The target is a bacterial DM2 domain-containing protein: MKRKPNPAFMKPMTPSAALAAVVGAKPIPRTEVTKKIWAYIKKNDLQDSKNRRNINADDKLKPVFGGKKQVSMFEMTKLVNNHLS

The starting binder is an antibody Fv: VH: QVQLVQSGAEVKKPGSSVKVSCKASGGTFSNYPISWVRQAPGQGLEYLGEVIPKSNKANYNKKFKGRVTITADKSTSTAYMELSSLRSEDTAVYYCARPSDDDELIVYDLDYWGQGTMVTVSS VL: DVVMTQSPLSLPVTLGQPASISCRSSQSVVNALGVYGLNWFQQRPGQSPRRLIYKLSDRDSGVPDRFSGSGSGTDFTLKISRVEAEDVGVYYCMQGLEIPVTFGQGTKLEIK

Structure prediction before any mutation:
């Protein structure tokens, strides 16, 4: 029996204009979006100093976060997914 | 390379408390959670909870809430797990564990493990 | 709590032959961006658990390439392509998507 990658998460997805400011406009798989978002968060030191499972919004992430200043990592994955089509 | 070194074995009586330490070296201590997992003799693994050292905020498995306290001391790079009101079924090896510095924190993960601390509860 | 169910619980294997361990979750263990909170651990006799596989299929540093993880939905598999004597121990799957983190019951791998 062959094992296949999960095709739902390998499909290239188009970022919204707001998300494209962080990950670029090129359609990419959700797994690549994850890598790019995480790299952006680490580069810009956006993990909350008191709870590193929370992400603080900068000017680019705030529209992606629906205007919220801070979201949990779990909430972030849902919000980012809503910015992919 | 992250290393987690735990305190030595303990023999305790029912109704007492035990506090196990976990000293970390290497890696970034304050930024990553330290988790506690136990293993009763001949049995599987059971998660107790975690602490975020920078905030000293803990998250507990609800099964142990009220009996377990997990803390961290940034100045010594040491996490602690205290279990109170001990019973014979609390006899287990207690492990601390943490994720790698390179891991994304969007799932829970346990990359580095301490050597374990045997806690024996007997009358 | 997410229930993780392993099979078999005991796995005698001839040296040099493949081994396969199954793990099933009671619900999805993938987040909205496709990251699996699914890990495999090896525990050799008398030792602490050692992470082998994380995020479903990523091998941890120093883990031989004869170990591989795969799966989809709620069904996951750890494979050892050629069992060696050093592989004796108990293997655990773990879900790390939801608190409490939960483990399978363990699979004891033995050389027969």
């Amino acid at each position: 029996m062959k094992r296949k990658p999960n095709p739902a998460f390998m499909k290239p997805m188009t970022p919204s204009a707001a998300l494209a400011a962080v990950v670029g406009a090129k359609p990419i798989p959700r797994t690549e979006v994850t890598k790019k978002i995480w790299a952006y968060i680490k580069k810009n030191d956006l993990q909350d100093s008191k709870n590193r499972r929370n992400i603080n919004a900068d000017d680019k992430l705030k529209p992606v976060f629906g205007g919220k200043k801070q979201v949990s990592m779990f909430e972030m994955t849902k919000l980012v997914n809503n910015h992919l089509s | 390379q992250v290393q987690l070194v735990q305190s030595g074995a303990e023999v305790k009586k029912p109704g007492s408390s035990v506090k196990v330490s976990c000293k970390a070296s290497g890696g970034t201590f304050s930024n990553y959670p330290i988790s506690w997992v136990r293993q009763a003799p001949g049995q599987g693994l059971e998660y107790l909870g975690e602490v975020i050292p920078k905030s000293n905020k803990a998250n507990y498995n609800k099964k142990f809430k009220g009996r377990v306290t997990i803390t961290a001391d940034k100045s010594t790079s040491t996490a602690y797990m205290e279990l109170s009101s001990l019973r014979s079924e609390d006899t287990a090896v207690y492990y601390c564990a943490r994720p790698s510095d390179d891991d994304e924190l969007i799932v829970y993960d346990l990359d580095y493990w301490g050597q374990g601390t045997m806690v024996t509860v007997s009358s | 709590d997410v229930v993780m169910t392993q099979s078999p619980l005991s796995l005698p294997v001839t040296l040099g032959q493949p081994a396969s361990i199954s793990c099933r979750s009671s619900q999805s263990v993938v987040n909205a961006l496709g990251v699996y909170g699914l890990n495999w651990f090896q525990q050799r006799p008398g030792q602490s658990p050692r992470r082998l596989i994380y995020k479903l299929s990523d091998r941890d540093s120093g883990v031989p390439d004869r170990f591989s993880g795969s799966g989809s939905g709620t069904d996951f598999t750890l494979k050892i392509s050629r069992v060696e004597a050093e592989d004796v121990g108990v293997y655990y799957c773990m879900q790390g998507l939801e608190i409490p983190v939960t483990f399978g019951q363990g699979t004891k791998l033995e050389i027969k």

The site combines a positively charged loop, S49 through R53, with helices carrying W38, M73, F74, T77 and N81. At the start, VH covers the loop, W38, M73 and F74, while VL lies against F9 and the helix around T77.

Binder residues always carry VH or VL, numbered sequentially along each chain, and unlabelled residues are the target's. All structures and binding changes here come from computer prediction, and none is measured.

## Variant 1: VH 50

VH E50W replaces a glutamate that forms a salt bridge with R53. The predicted effect on binding: unfavorable. No reliable pose emerges, but a bulky, neutral indole is probably a poor substitute for an acid facing arginine. The starting design remains the current lead.

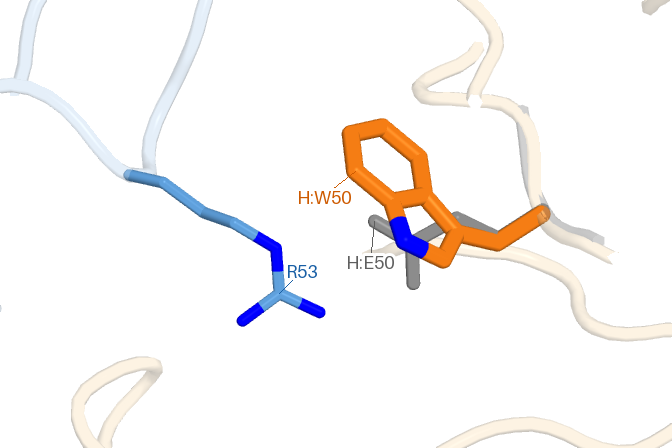
VH E50W overlaid on the earlier pose near R53, with the old side chain gray, the new one orange and target residues blue. In every panel, a dashed line is a polar contact in that particular model; the discussion ignores those that don't recur across predictions.

## Variant 2: VH 103 to 105

Next come VH D103W, VH E104T and VH L105E. The aspartate has no consistent partner, the glutamate rests on W38, and the leucine meets R52 and M73. In the current lead, this trio seems unfavorable to predicted binding. The binder cannot be placed with confidence, so the cause is unclear, and the swaps are dropped.

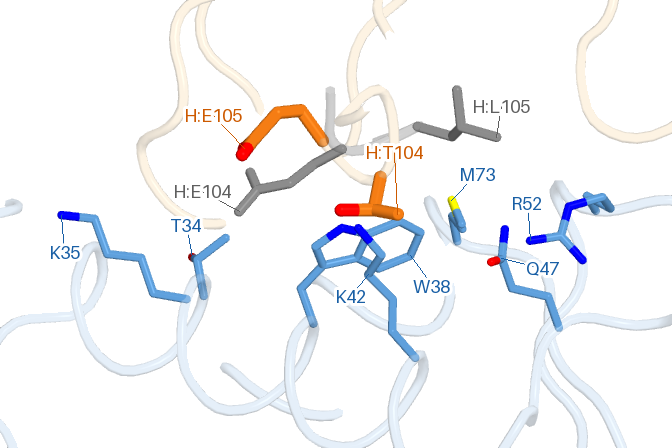
VH E104T and VH L105E overlaid on the earlier pose near W38, R52 and M73.

## Variant 3: CDR-H3 and CDR-L1

VH E104R alters the W38 contact, VH Y108H the contact with R53 and F74, and VL L33S the contact with T77, V80 and N81. The predicted affinity trails that of the current lead, which stays. The pose is uncertain. Adding positive charge near a basic target could hurt, as could shrinking a well-packed leucine.

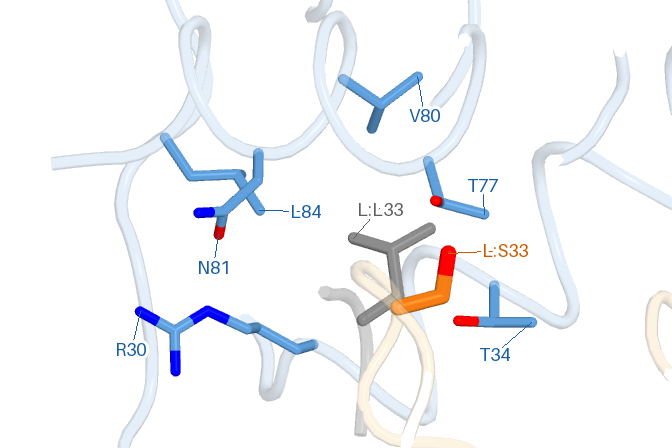
VL L33S overlaid on the earlier pose near T77, V80 and N81.

## Variant 4: VH 104

VH E104Y changes only the glutamate on W38. Swapped into the current lead, it leaves predicted binding about the same and is not kept. The tyrosine lies against both K35 and W38, so extra packing may just offset the loss of a negative charge.

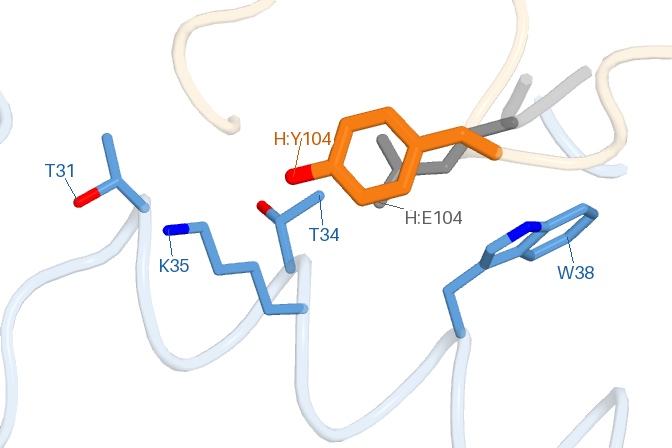
VH E104Y beside K35 and W38.

## Variant 5: CDR-H2 and CDR-L3

This variant combines VH S55T, VH K57S and VL L97F. The old serine grazes K50, the lysine has no stable contact, and the leucine grazes F74. After these swaps, the binder is predicted to bind tighter, and it becomes the current lead.

VH T55 hydrogen-bonds to the backbone of S49 and K50, and VH S57 to that of K50. VL F97 settles against F74, and VL N31 reaches T77. Backbone bonding, aromatic packing and less positive charge near the basic loop may all contribute.

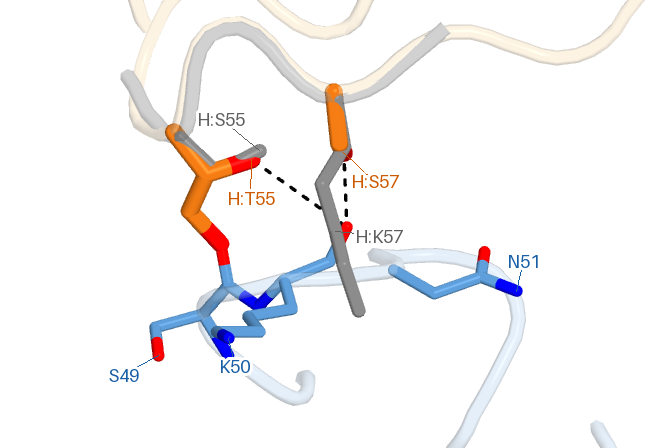
VH S55T and VH K57S near S49 and K50, with the old binder overlaid on the new pose.

## Variant 6: CDR-H2 and CDR-H3

VH I52N, VH E104Y and VH L105G replace an isoleucine on R52, the glutamate on W38 and a leucine whose backbone bonds to R53. With them, the modelled association seems to deteriorate, so none is kept.

VH N52 finds no steady partner, VH Y104 meets K35, and VH G105 only brushes W38 and M73. VH S57 loses its hydrogen bond and VH Y108 leaves F74. Removing two hydrophobic side chains may loosen this arrangement.

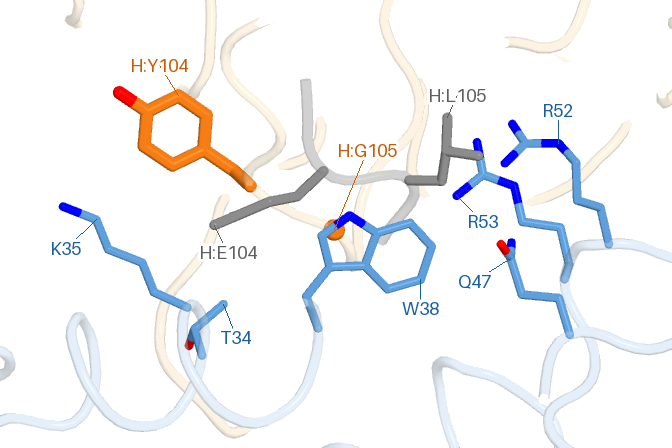
VH E104Y and VH L105G near K35, W38 and R53.

## Variant 7: CDR-H3 and CDR-L1

The swaps are VH V107M, VL A32S and VL G34M. The valine skims R53, the alanine sits against T77, K78 and N81, and the glycine skims F9. The computed verdict: unfavorable, leaving the current lead in place.

VL M34 reaches F9 and R30, and VH M107 gains a backbone bond to R53. However, VL S32 keeps only N81, VL F97 leaves F74, and VH S57 loses its bond. These losses may outweigh the gains.

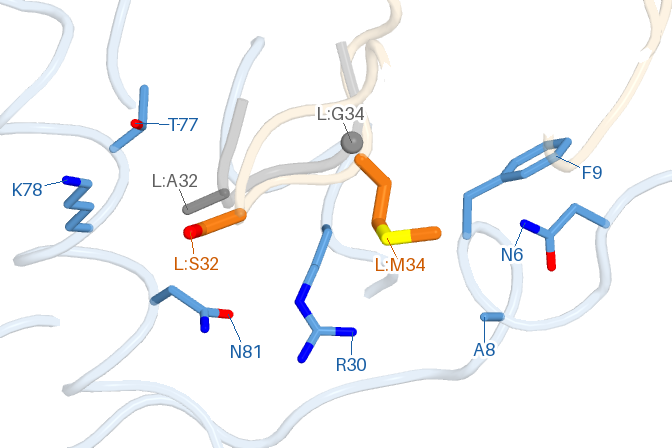
VL A32S and VL G34M near F9, R30, T77 and N81.

## Variant 8: VH 104

VH E104Y returns alone, again replacing the glutamate on W38. Placed in this lead, it seems unfavorable to predicted binding and is set aside. The tyrosine merely grazes M73, while VH L105 loses its bond to R53 and VL F97 leaves F74. Since the same swap is neutral in variant 4, its fit probably depends on the surrounding loops.

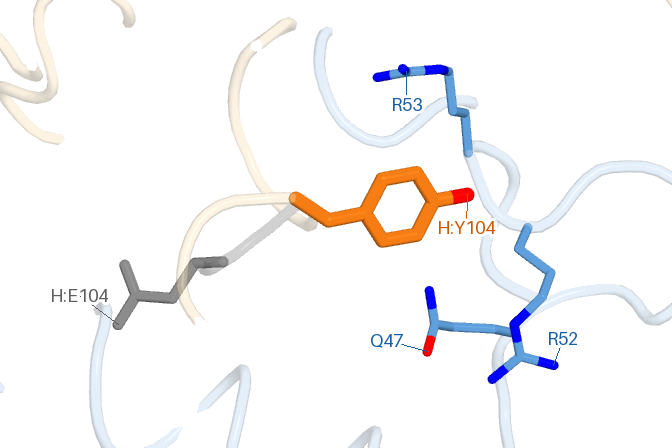
VH E104Y near Q47, R52 and R53, with the old binder overlaid on the new pose.

## Variant 9: Four loops

VH T55S changes the threonine bonded to S49 and K50, and VH I106P an isoleucine on W38. VL N31D changes an asparagine on T77, and VL I99L an isoleucine without a regular partner. The predicted affinity exceeds that of the current lead, so all four carry forward.

VH S55 keeps the S49 bond, VH P106 brushes W38, Q47 and R52, and VL D31 stays on T77. VL L99 and VH V107 now press against R53. That packing and the added negative charge may outweigh the hydrogen bonds lost to K50 and R53.

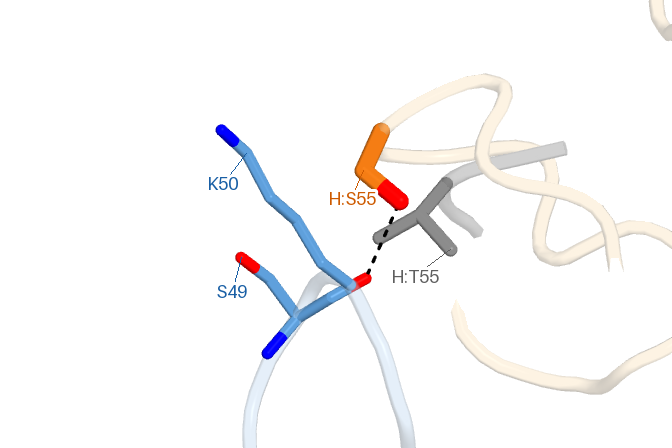
VH T55S beside S49 and K50.

## Variant 10: VH 108

VH Y108E replaces a tyrosine now resting on M73. Swapped into the current lead, it boosts predicted binding and is kept. The glutamate forms a salt bridge with R53, and VH P33 gains contact with R52. This lone swap suggests that pairing with the arginine is worth more here than aromatic packing.

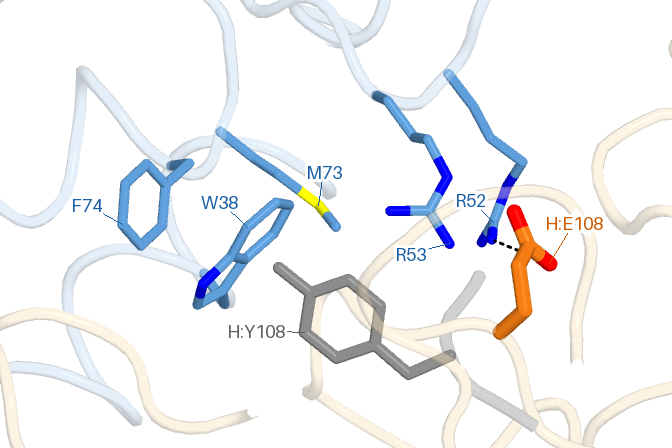
VH Y108E near R52, R53 and M73.

## Variant 11: Three loops

VH S57T, VH E108W and VL A32M replace a serine on K50, the glutamate paired with R53, and an alanine tucked against T77 and K78. After these swaps, the binder is predicted to bind far more loosely, and the current lead stands. There is no dependable pose to inspect. Tryptophan cannot form the salt bridge, though, and methionine may crowd the helix.

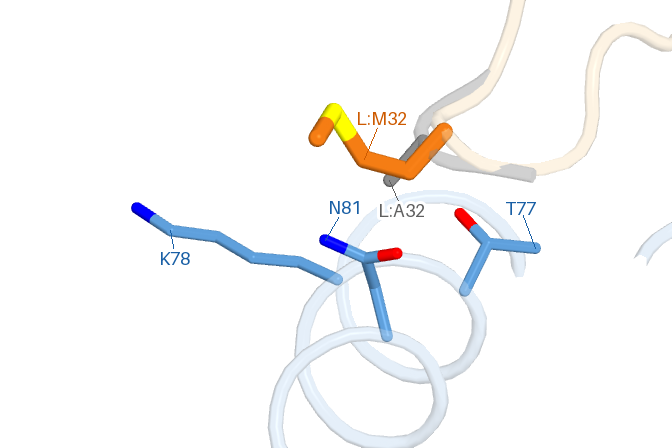
VL A32M beside T77, K78 and N81.

## Variant 12: Three loops

VH I52N and VH E104Y return, now with VL E98Q. The isoleucine rests on R52, VH E104 lightly touches K35, W38 and K42, and VL E98 grazes R53. With these swaps, the modelled association seems to improve, making this the current lead.

VH N52 hydrogen-bonds to the S49 backbone, VH Y104 lies against K35 and W38, and VL Q98 meets F74. VH E50 also gains a salt bridge with R52. Both VH swaps appear in the weaker variant 6, so their altered surroundings may suit them better, or VL Q98 may supply the gain.

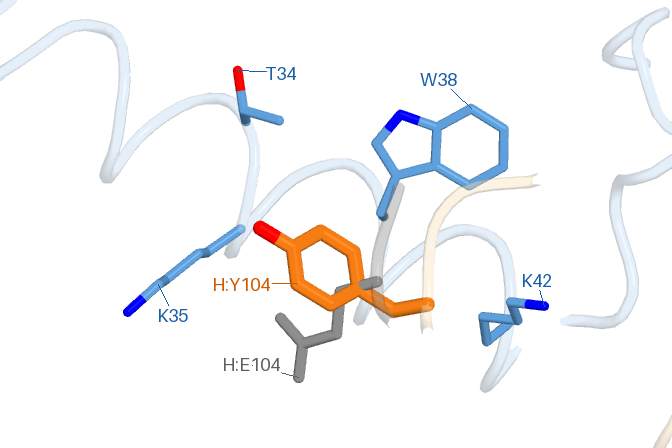
VH E104Y near K35, W38 and K42.

## Variant 13: The VH loops

VH S30I changes a serine with no lasting contact, VH K54R a lysine paired with D45, and VH L105G a leucine on T34 and W38. The predicted effect: essentially none, and the current lead stays.

VH I30 remains unengaged, and VH R54 preserves the salt bridge. VH Y104 leaves W38, but the backbones of VH G105 and VH D103 bond to K42, perhaps compensating for lost packing.

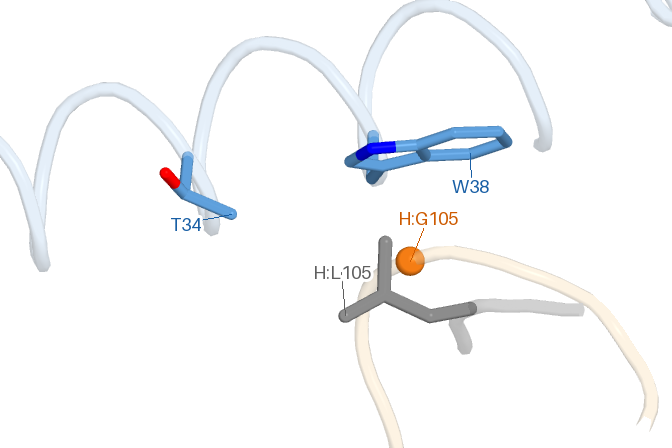
VH L105G beside T34 and W38.

## Variant 14: CDR-L1 and CDR-L3

VL A32K, VL G34D and VL Q98H replace the alanine on T77 and K78, the glycine skimming F9, and the glutamine on F74. In the current lead, they seem strongly unfavorable to predicted binding and are discarded.

VL D34 contacts F9, but VL K32 lacks the alanine's backbone bond to T77, and VL H98 lets go of F74. The bridge from VH E50 to R52 also disappears. A long, positive side chain beside K78 may be part of the problem.

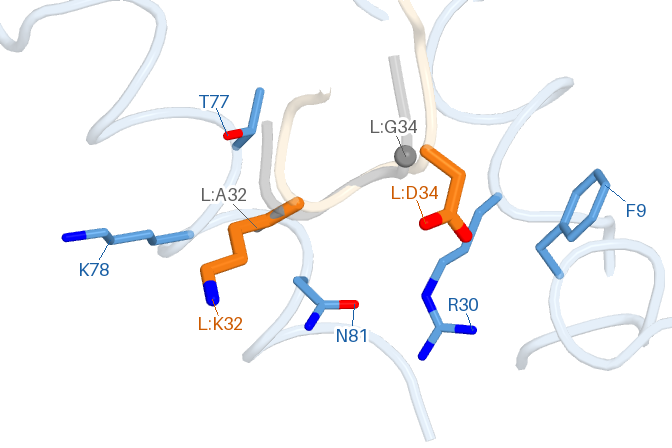
VL A32K and VL G34D near F9, T77 and K78.

## Variant 15: Three loops

VH S57T alters the K50 contact, and VH Y104G removes the ring on K35 and W38. VH P106L replaces a proline against W38, R53 and M73, and VL D31N an aspartate on F74 and T77. The predicted affinity falls far short of the current lead's, so nothing carries forward.

VH T57 only brushes the loop, VH G104 makes a backbone bond to W38, and VH L106 trades R53 for R52. VL N31 and VL Q98 both miss F74, and VL G96 loses its bond to R53. A more flexible CDR-H3 could be unsettling both chains' contacts.

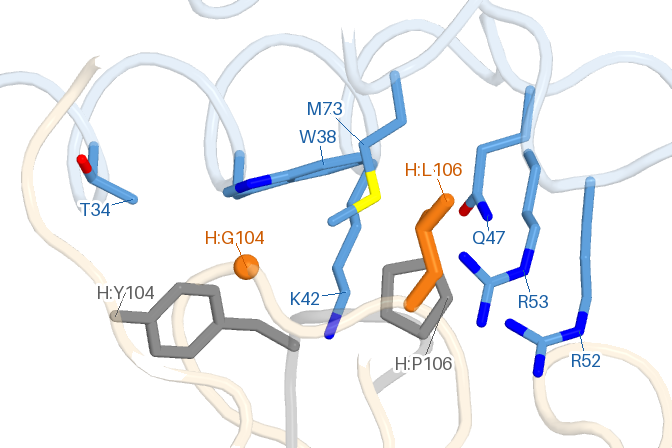
VH P106L and VH Y104G near W38, R52, R53 and M73.

## Variant 16: CDR-H2 and CDR-L1

VH E50I, VH S57N and VL D31E replace the glutamate paired with R52, the serine on K50, and the aspartate on F74 and T77. Swapped into the current lead, they sharply impair predicted binding and are dropped.

The binder adopts another pose, with VH N57 hydrogen-bonded to D45 and neither VH I50 nor VL E31 engaged. As in variant 1, losing the acid at VH 50 is a plausible cause.

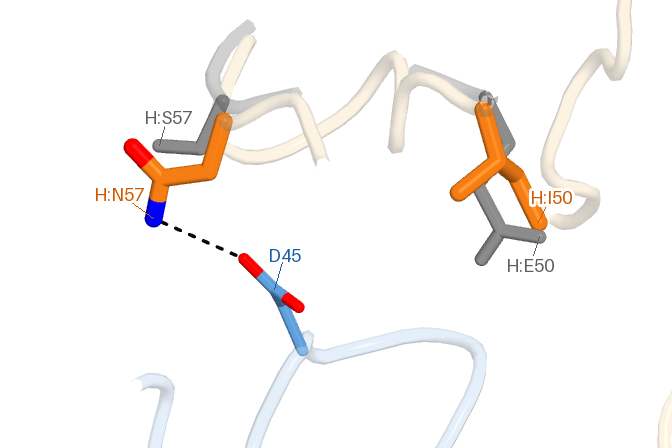
VH S57N and VH E50I with D45, the old binder overlaid on the new pose.

## Variant 17: Three loops

VH P33R replaces a proline on R52, VL L33R a leucine against R30, T77, V80 and N81, and VL G96A a glycine whose backbone bonds to R53. After these swaps, the binder is expected to bind far more loosely, and the current lead stays.

The pose shifts. VH R33 pairs with D45 but sits close to the like-charged R52, VL R33 only grazes M73, and VL A96 disengages. Repulsion and lost hydrophobic packing probably both matter.

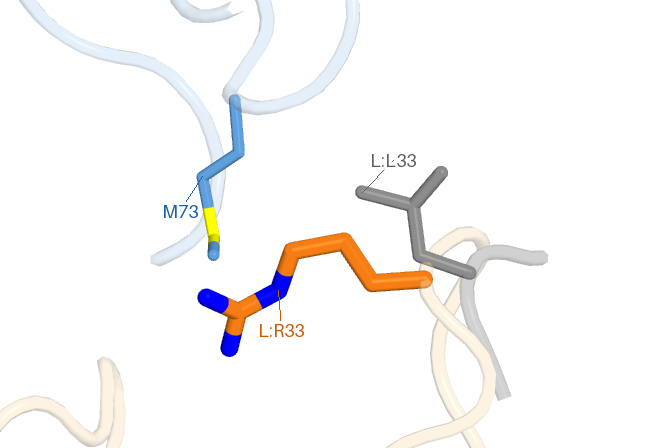
VL L33R near M73, with the old binder overlaid on the new pose.

## What this target wants

The best design overall is variant 12: VH: QVQLVQSGAEVKKPGSSVKVSCKASGGTFSNYPISWVRQAPGQGLEYLGEVNPKSNSANYNKKFKGRVTITADKSTSTAYMELSSLRSEDTAVYYCARPSDDDYLPVEDLDYWGQGTMVTVSS VL: DVVMTQSPLSLPVTLGQPASISCRSSQSVVDALGVYGLNWFQQRPGQSPRRLIYKLSDRDSGVPDRFSGSGSGTDFTLKISRVEAEDVGVYYCMQGFQLPVTFGQGTKLEIK

Predicted to bind far better than the start, it carries VH I52N, VH K57S, VH E104Y, VH I106P, VH Y108E, VL N31D, VL L97F, VL E98Q and VL I99L.

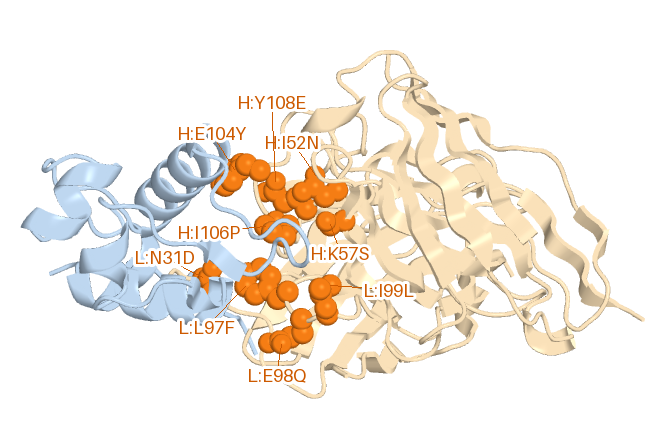
The final complex, with the target pale blue, the binder pale orange and side chains that differ from the start as orange spheres.

The predictions most clearly favor acids facing R52 and R53, with single swaps supporting glutamate at VH 50 and VH 108. In the final model, VH E50 and VH D109 pair with R52, although the bridge from VH E108 to R53 is no longer evident. Small polar residues, VH N52 and VH S57, suit S49 and K50, while either lysine or arginine at VH 54 pairs with D45.

On the helices, the predictions favor close packing, though the evidence comes mostly from grouped swaps. VH Y104, VH L105 and VH P106 surround W38, with the tyrosine's value depending on context. Aromatic VL F97 covers M73 and F74, flanked by VL D31 and VL Q98. A small VL A32 and a hydrophobic VL L33 fit the helix around T77.

The predictions argue against hydrophobic replacements for the acids at VH 50 and VH 108, larger residues at VL 32, polar or charged ones at VL 33, and new positive charge beside the target's arginines and lysines.